Designing a minibinder against an Acidithiobacillus anti-sigma factor

The site on this Acidithiobacillus anti-sigma factor posed a problem of mixed chemistry. A binder had to cover strands and loops rich in methionine, valine and leucine while accommodating the charged side chains around them. All structures and binding effects described here were inferred by computation, not observed in experiments.

Target sequence: VWPAPPAMPYMAVLNNTAGQPVWMLRANRHHMALVTMRSMPVPADKSLQLWAIVPGKKPISMGLLPTRPGRTPILLTPDHLNMRTVALIAVTMEPAGGSPTGQPTSAVLYKADILSTQLSS

Starting binder, 85 residues: DAIEEIAIETLEFLLELARLLRKTKNKKIRRLIKRIMRALIDFFPRNFSDEERRRAFRSLSFLRGVPPSSSFIDFFMRLIDDDDD

The binder met the target with its first two helices. In helix 1, I6, F13 and L17 lay against nonpolar groups, while E5 and E9 paired with target R71. Helix 2 ran from L32, beside target L115, to F43, beside target M37. Each variant carried replacements in the binder and was compared with the working design, the best so far.

The first variant combined K23P, R35E and R64Q. R35 had formed a salt bridge with target D113, while K23 and R64 had no steady target contact. The predicted effect on binding, judged against the starting design, was neutral. E35 lost the bridge, P23 only grazed target S121, and Q64 remained free of the target. The bridge therefore seemed dispensable, and the starting design was kept.

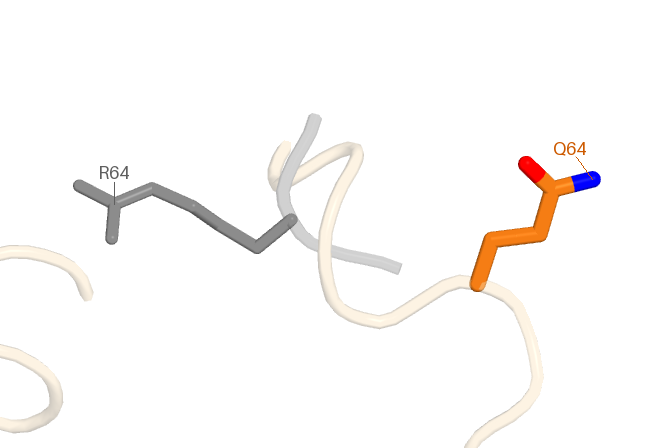
R64Q is shown with the old binder laid onto the new pose and no target residue near enough to draw; in the close-ups, old side chains are gray, new ones orange and target residues blue. Each close-up shows one of several predicted models, with close polar atoms joined by dashes; a bond that most other predictions lack is treated as absent in the text.

Next came E9V, E16S and R64I. E9 had rested on target V35 and paired with R71, E16 had touched target M11, and R64 lay off the interface. For binding, the set was likely a wash. V9 gave up the salt bridge but packed against target M24 and V35, while S16 kept M11 and hydrogen-bonded to target R26. I64 made no contact. The new interactions may have offset the lost charge pair.

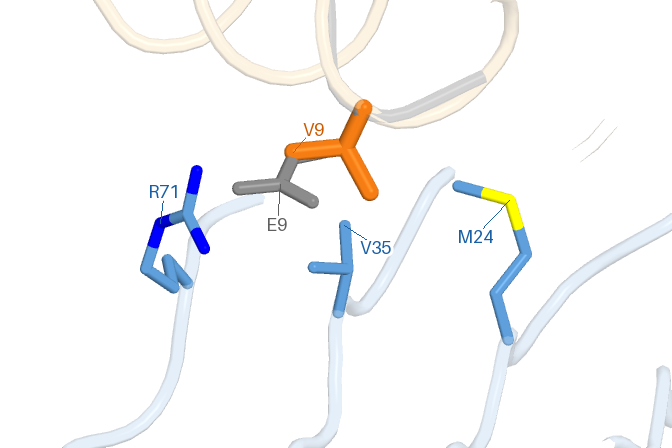
E9V is shown with target M24, V35 and R71.

E16A and K23D changed the glutamate on target M11 and a lysine without a steady partner. In this variant, predicted recognition of the target was about equal to that of the working design. A16 still touched M11, and D23 found no partner, suggesting that a small side chain sufficed at position 16.

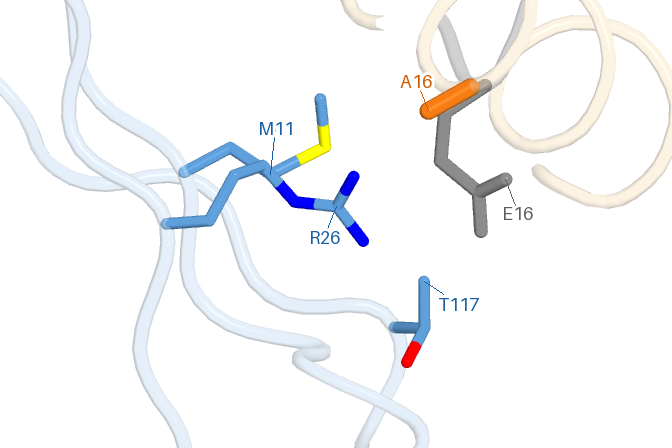
E16A is shown with target M11, R26 and T117.

T10E, E16T and R64Y followed. T10 had lightly brushed target M24 and M37, E16 lay on M11, and R64 touched nothing on the target. Together they were expected to lower affinity sharply. No reliable pose emerged. Because positions 16 and 64 had tolerated other residues, a charge forced against the methionines at position 10 was the leading suspect, although it was not tested alone.

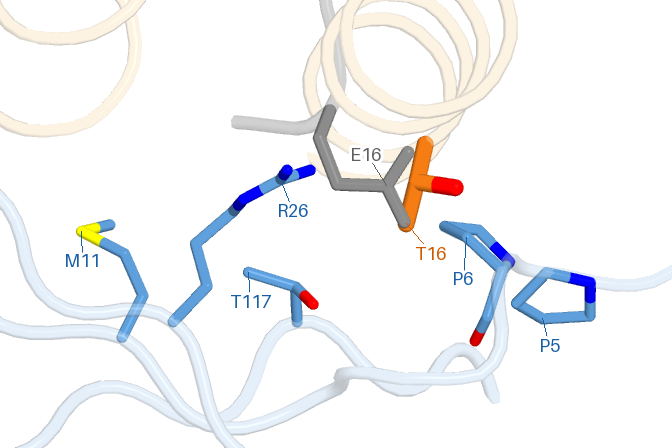
E16T is shown with target P5, P6, M11, R26 and T117.

L63I and R64M altered neighbors in helix 3, neither in steady contact with the target. With the working design as the baseline, they kept predicted affinity about level. The new side chains also stayed off the interface, as conservative packing and surface changes far from the site might.

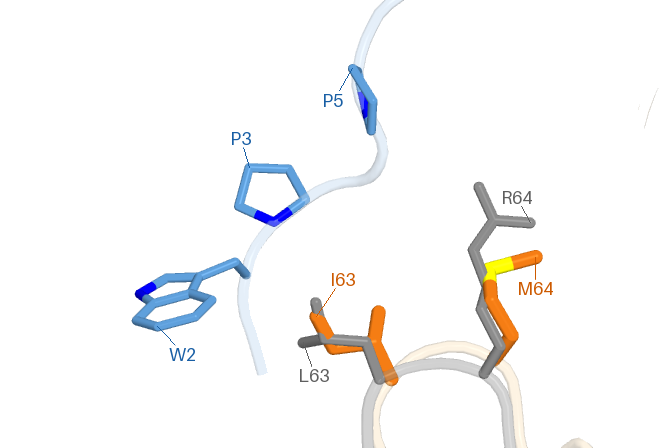
L63I and R64M are shown with target W2, P3 and P5.

L32I and F43Y changed both ends of the contact along helix 2, where L32 had packed against target D113 and L115, and F43 against M37. When binding was modelled, the result was a gain over the working design. I32 kept the same partners. Y43 retained M37, reached target P21 and hydrogen-bonded to the M37 backbone, although binder L40 lost its contact with M37. Tyrosine plausibly suited this spot by adding a polar anchor to an aromatic ring. Both replacements were carried forward.

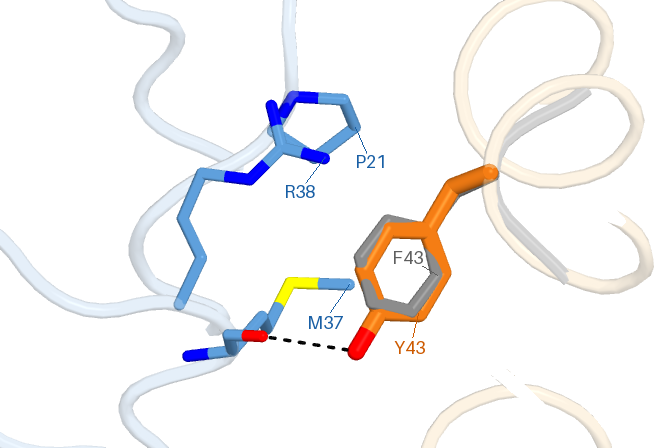
F43Y is shown with target P21, M37 and R38.

I33E and A39S put polar groups where I33 had touched target L115 and A39 had touched target P21. The computed effect on binding was a large reduction. The binder could not be placed with confidence. Either replacement could have buried a polar group without a partner, which would be especially costly for the charged glutamate.

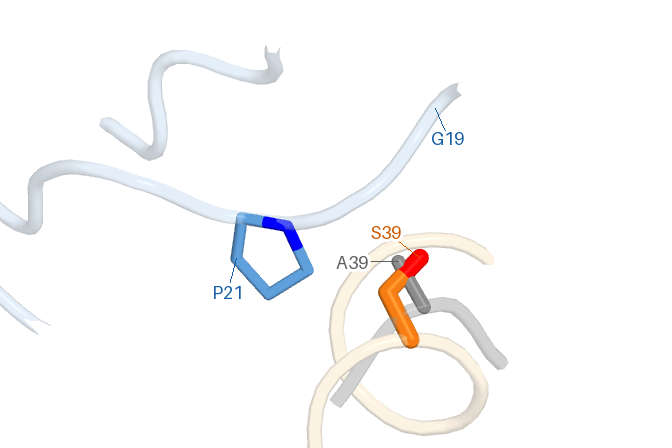
A39S is shown with target G19 and P21.

I33V shortened the side chain on target L115, and P45E replaced a helix 2 proline that had no steady target contact. The pair was likely an improvement in binding. V33 still packed on L115, and E45 stayed off the target. Elsewhere, binder E12 gained a backbone hydrogen bond with target R26, and binder L20 left target S116. Removing proline may have steadied the helix, but the contacts did not settle which replacement helped. This became the working design.

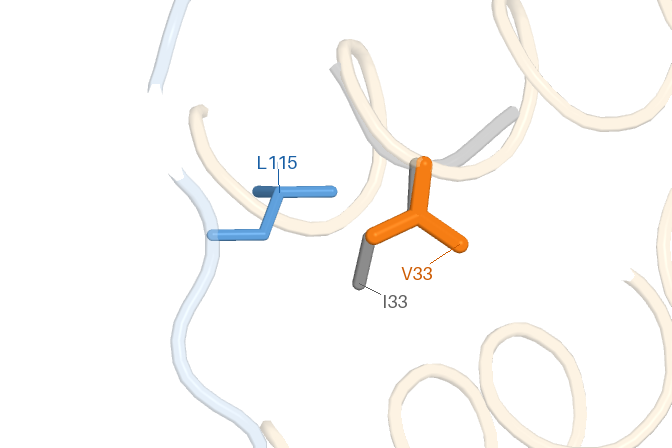
I33V is shown with target L115.

F13D and A39G came next. F13 had spread across target M11, A12, V13, M24, L25 and R26, and A39 rested on P21. Predicted recognition of the target was far poorer than in the working design. The pose shifted: D13 kept M11 and M24 and formed a salt bridge with R26, while G39 scarcely reached P21. Binder E16 also paired with R26, but binder L40 lost target V13. The new charge pairs apparently could not make up for lost nonpolar packing, and glycine may also have loosened helix 2.

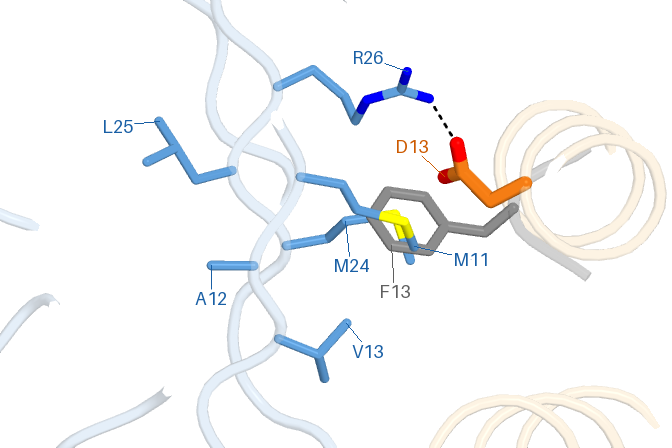
F13D is shown with target M11, A12, V13, M24, L25 and R26.

A2I and K23R concerned the edges of the site. A2 had grazed target P69 and G70, and K23 by now hydrogen-bonded to the backbone of target T117. The pair was expected to leave affinity intact. I2 remained only loosely in touch with that loop, and R23 made the same hydrogen bond, so the extra bulk seemed to add little.

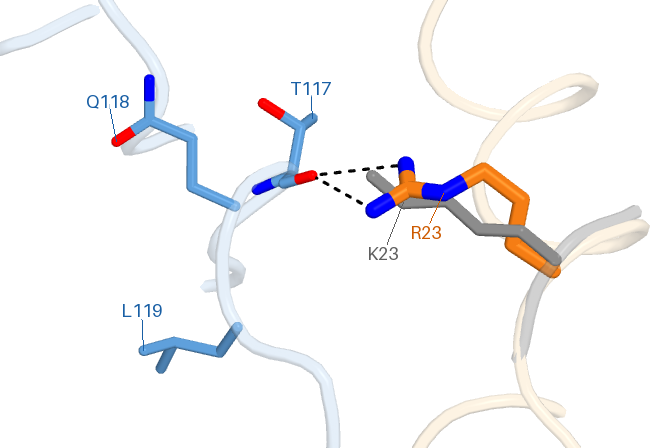
K23R is shown with target T117, Q118 and L119.

E12M and I32L replaced the residue with the backbone hydrogen bond to target R26 and restored the original leucine beside target D113 and L115. Against the working design, they held predicted affinity near baseline. M12 had no steady contact, and L32 kept both partners. This suggested that the hydrogen bond mattered little and that the earlier gain owed more to F43Y than to L32I.

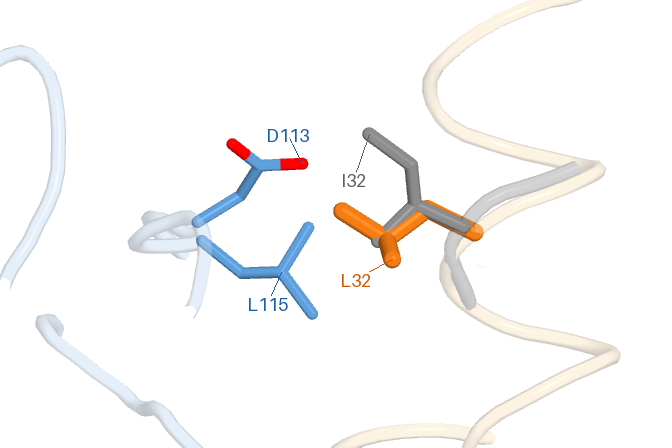
I32L is shown with target D113 and L115.

I6V, F13T and I29N were tried together. I6 had packed against target V35, M37, P69 and G70, F13 covered the strands around target M24, and I29 just reached L115. Modelled binding showed a loss relative to the working design. V6 lost P69, T13 kept only M24, and N29 had no steady partner. Binder E16 left M11 for polar contacts with target R26 and T117. Thinner nonpolar coverage was the probable cause, with the blame unresolved among the replacements.

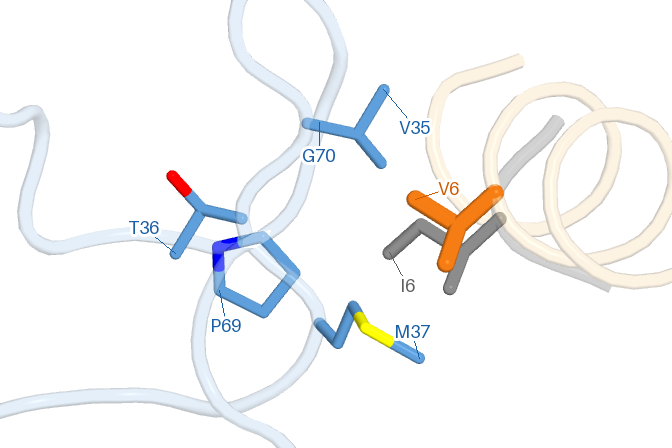
I6V is shown with target V35, T36, M37, P69 and G70.

I6H and E16N changed the isoleucine between target V35, M37 and the P69 loop, along with the glutamate on M11. The predicted effect on binding was a reduction. H6 only skimmed V35 and M37, whereas N16 retained M11. Binder E9 also lost V35, and F13 lost target L25. A flat, polar histidine probably fitted this nonpolar niche less well than isoleucine.

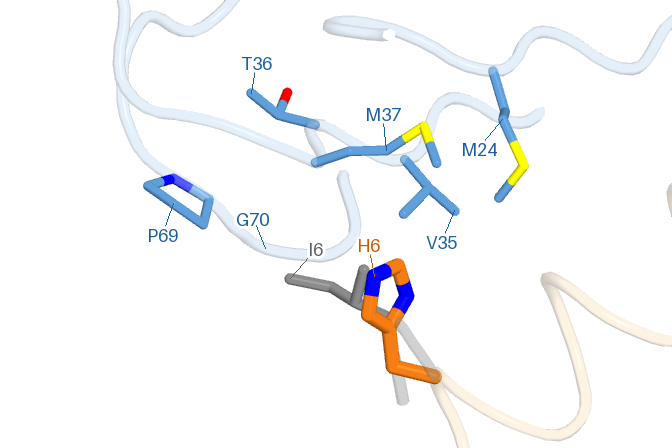
I6H is shown with target M24, V35, T36, M37, P69 and G70.

F13L, L17G and Y43H involved the ring across the target strands, the leucine on target M11, and the tyrosine against P21 and M37. The combination was likely a major setback for binding. It yielded no dependable pose. Smaller side chains may have weakened the packing of both helices at once, but their separate effects could not be distinguished.

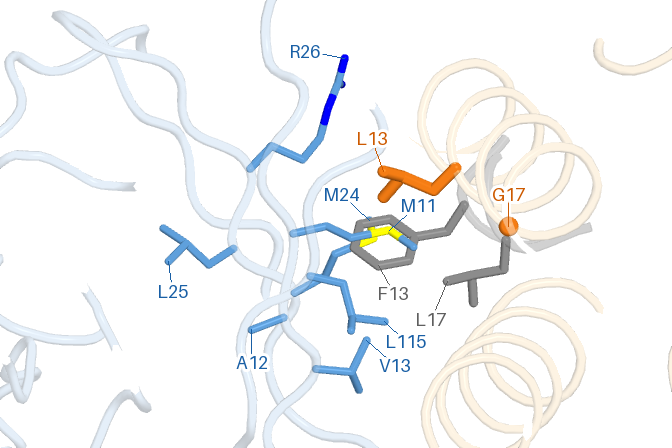
F13L and L17G are shown with target M11, A12, V13, M24, L25, R26 and L115.

E9D shortened the acid that touched target V35 and paired with R71, while F72I and F75E replaced helix 4 phenylalanines with no steady target contact. In this variant, predicted recognition was improved over the working design. D9 kept both interactions, and binder E5 gained packing against R71, while the E12 hydrogen bond disappeared. I72 and E75 stayed off the target. A better arrangement around R71 or an effect on the binder's own fold was possible, though the contacts offered no clear explanation. All three replacements were retained.

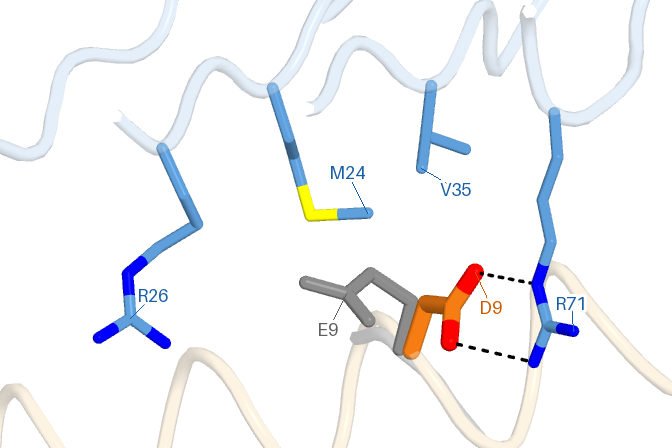
E9D is shown with target M24, R26, V35 and R71.

R19D and K23R changed an arginine without a steady target partner and the lysine bonded to the target T117 backbone. They were expected to leave affinity much as it was. D19 made no contact, while R23 preserved the hydrogen bond and also touched target L119. This rim appeared tolerant, and the working design stood.

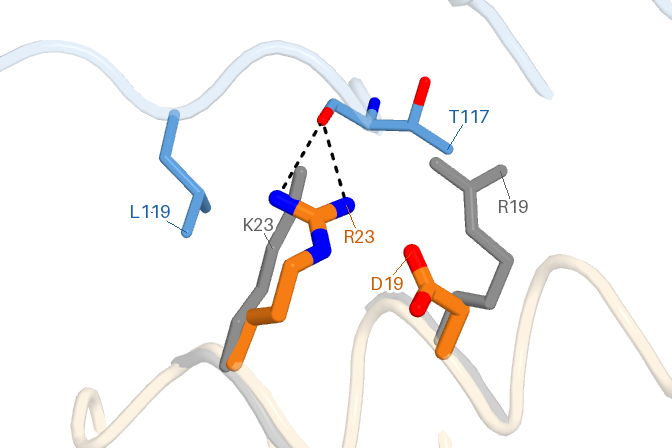
K23R and R19D are shown with target T117 and L119.

D9K reversed the charge paired with target R71, and Y43V removed the ring that lay against target P21, M37 and R38 and bonded to the M37 backbone. With the working design as the baseline, they lowered predicted affinity greatly. No convincing pose was found. Lysine could have repelled R71, and valine lacked both the reach and the hydroxyl of tyrosine, so either or both may have been responsible.

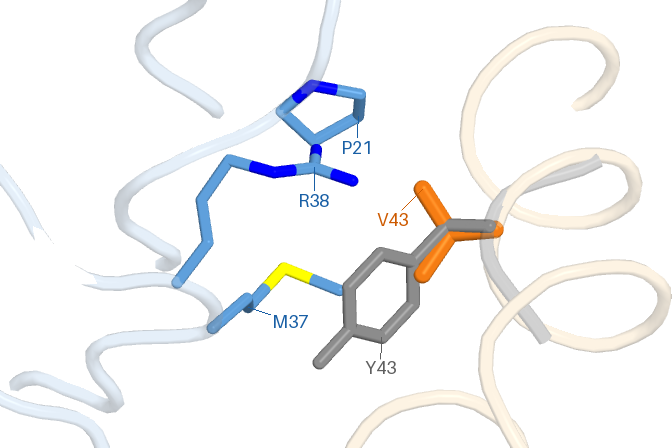
Y43V is shown with target P21, M37 and R38.

The best design overall carried E9D, L32I, I33V, F43Y, P45E, F72I and F75E. Its predicted binding was far better than that of the starting design, and its interface was modelled with confidence.

Final binder: DAIEEIAIDTLEFLLELARLLRKTKNKKIRRIVKRIMRALIDYFERNFSDEERRRAFRSLSFLRGVPPSSSIIDEFMRLIDDDDD

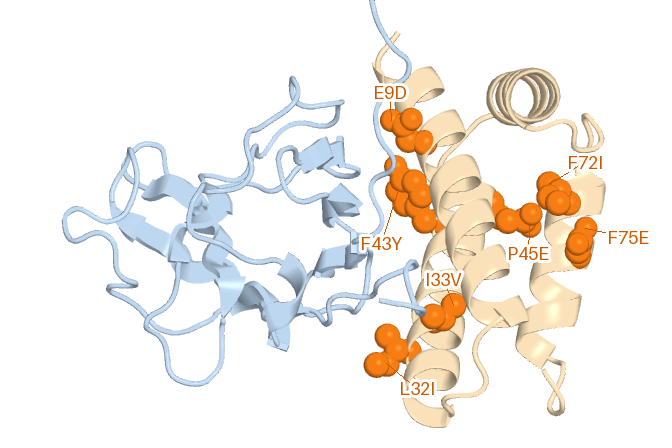
The whole final complex is shown with the target pale blue, the binder pale orange and the side chains that differ from the start as orange spheres.

The predictions favored a broad nonpolar core with polar anchors at its ends. On helix 1, that meant isoleucine at position 6 against target V35, M37 and the P69 loop, phenylalanine at 13 across target M11, V13 and M24, and leucine at 17 on M11. Acids at binder positions 5 and 9 complemented target R71, although a variant with valine at 9 held level. On helix 2, they favored aliphatic residues at 32 and 33 against target L115, alanine at 39 on P21, and tyrosine at 43 bonded to the M37 backbone. Binder I36 and L40, which covered target V13, were never varied. Binder positions 16, 19, 23, 35 and 64 offered room for change.

The changes to avoid, all inferred from combined replacements, were smaller or polar residues at binder positions 6 and 13, acids at 10 or 33, glycine at 17 or 39, serine at 39, a positive charge at 9, and loss of the large aromatic ring at 43. In these predictions, extra salt bridges did not make up for uncovering the target's nonpolar face.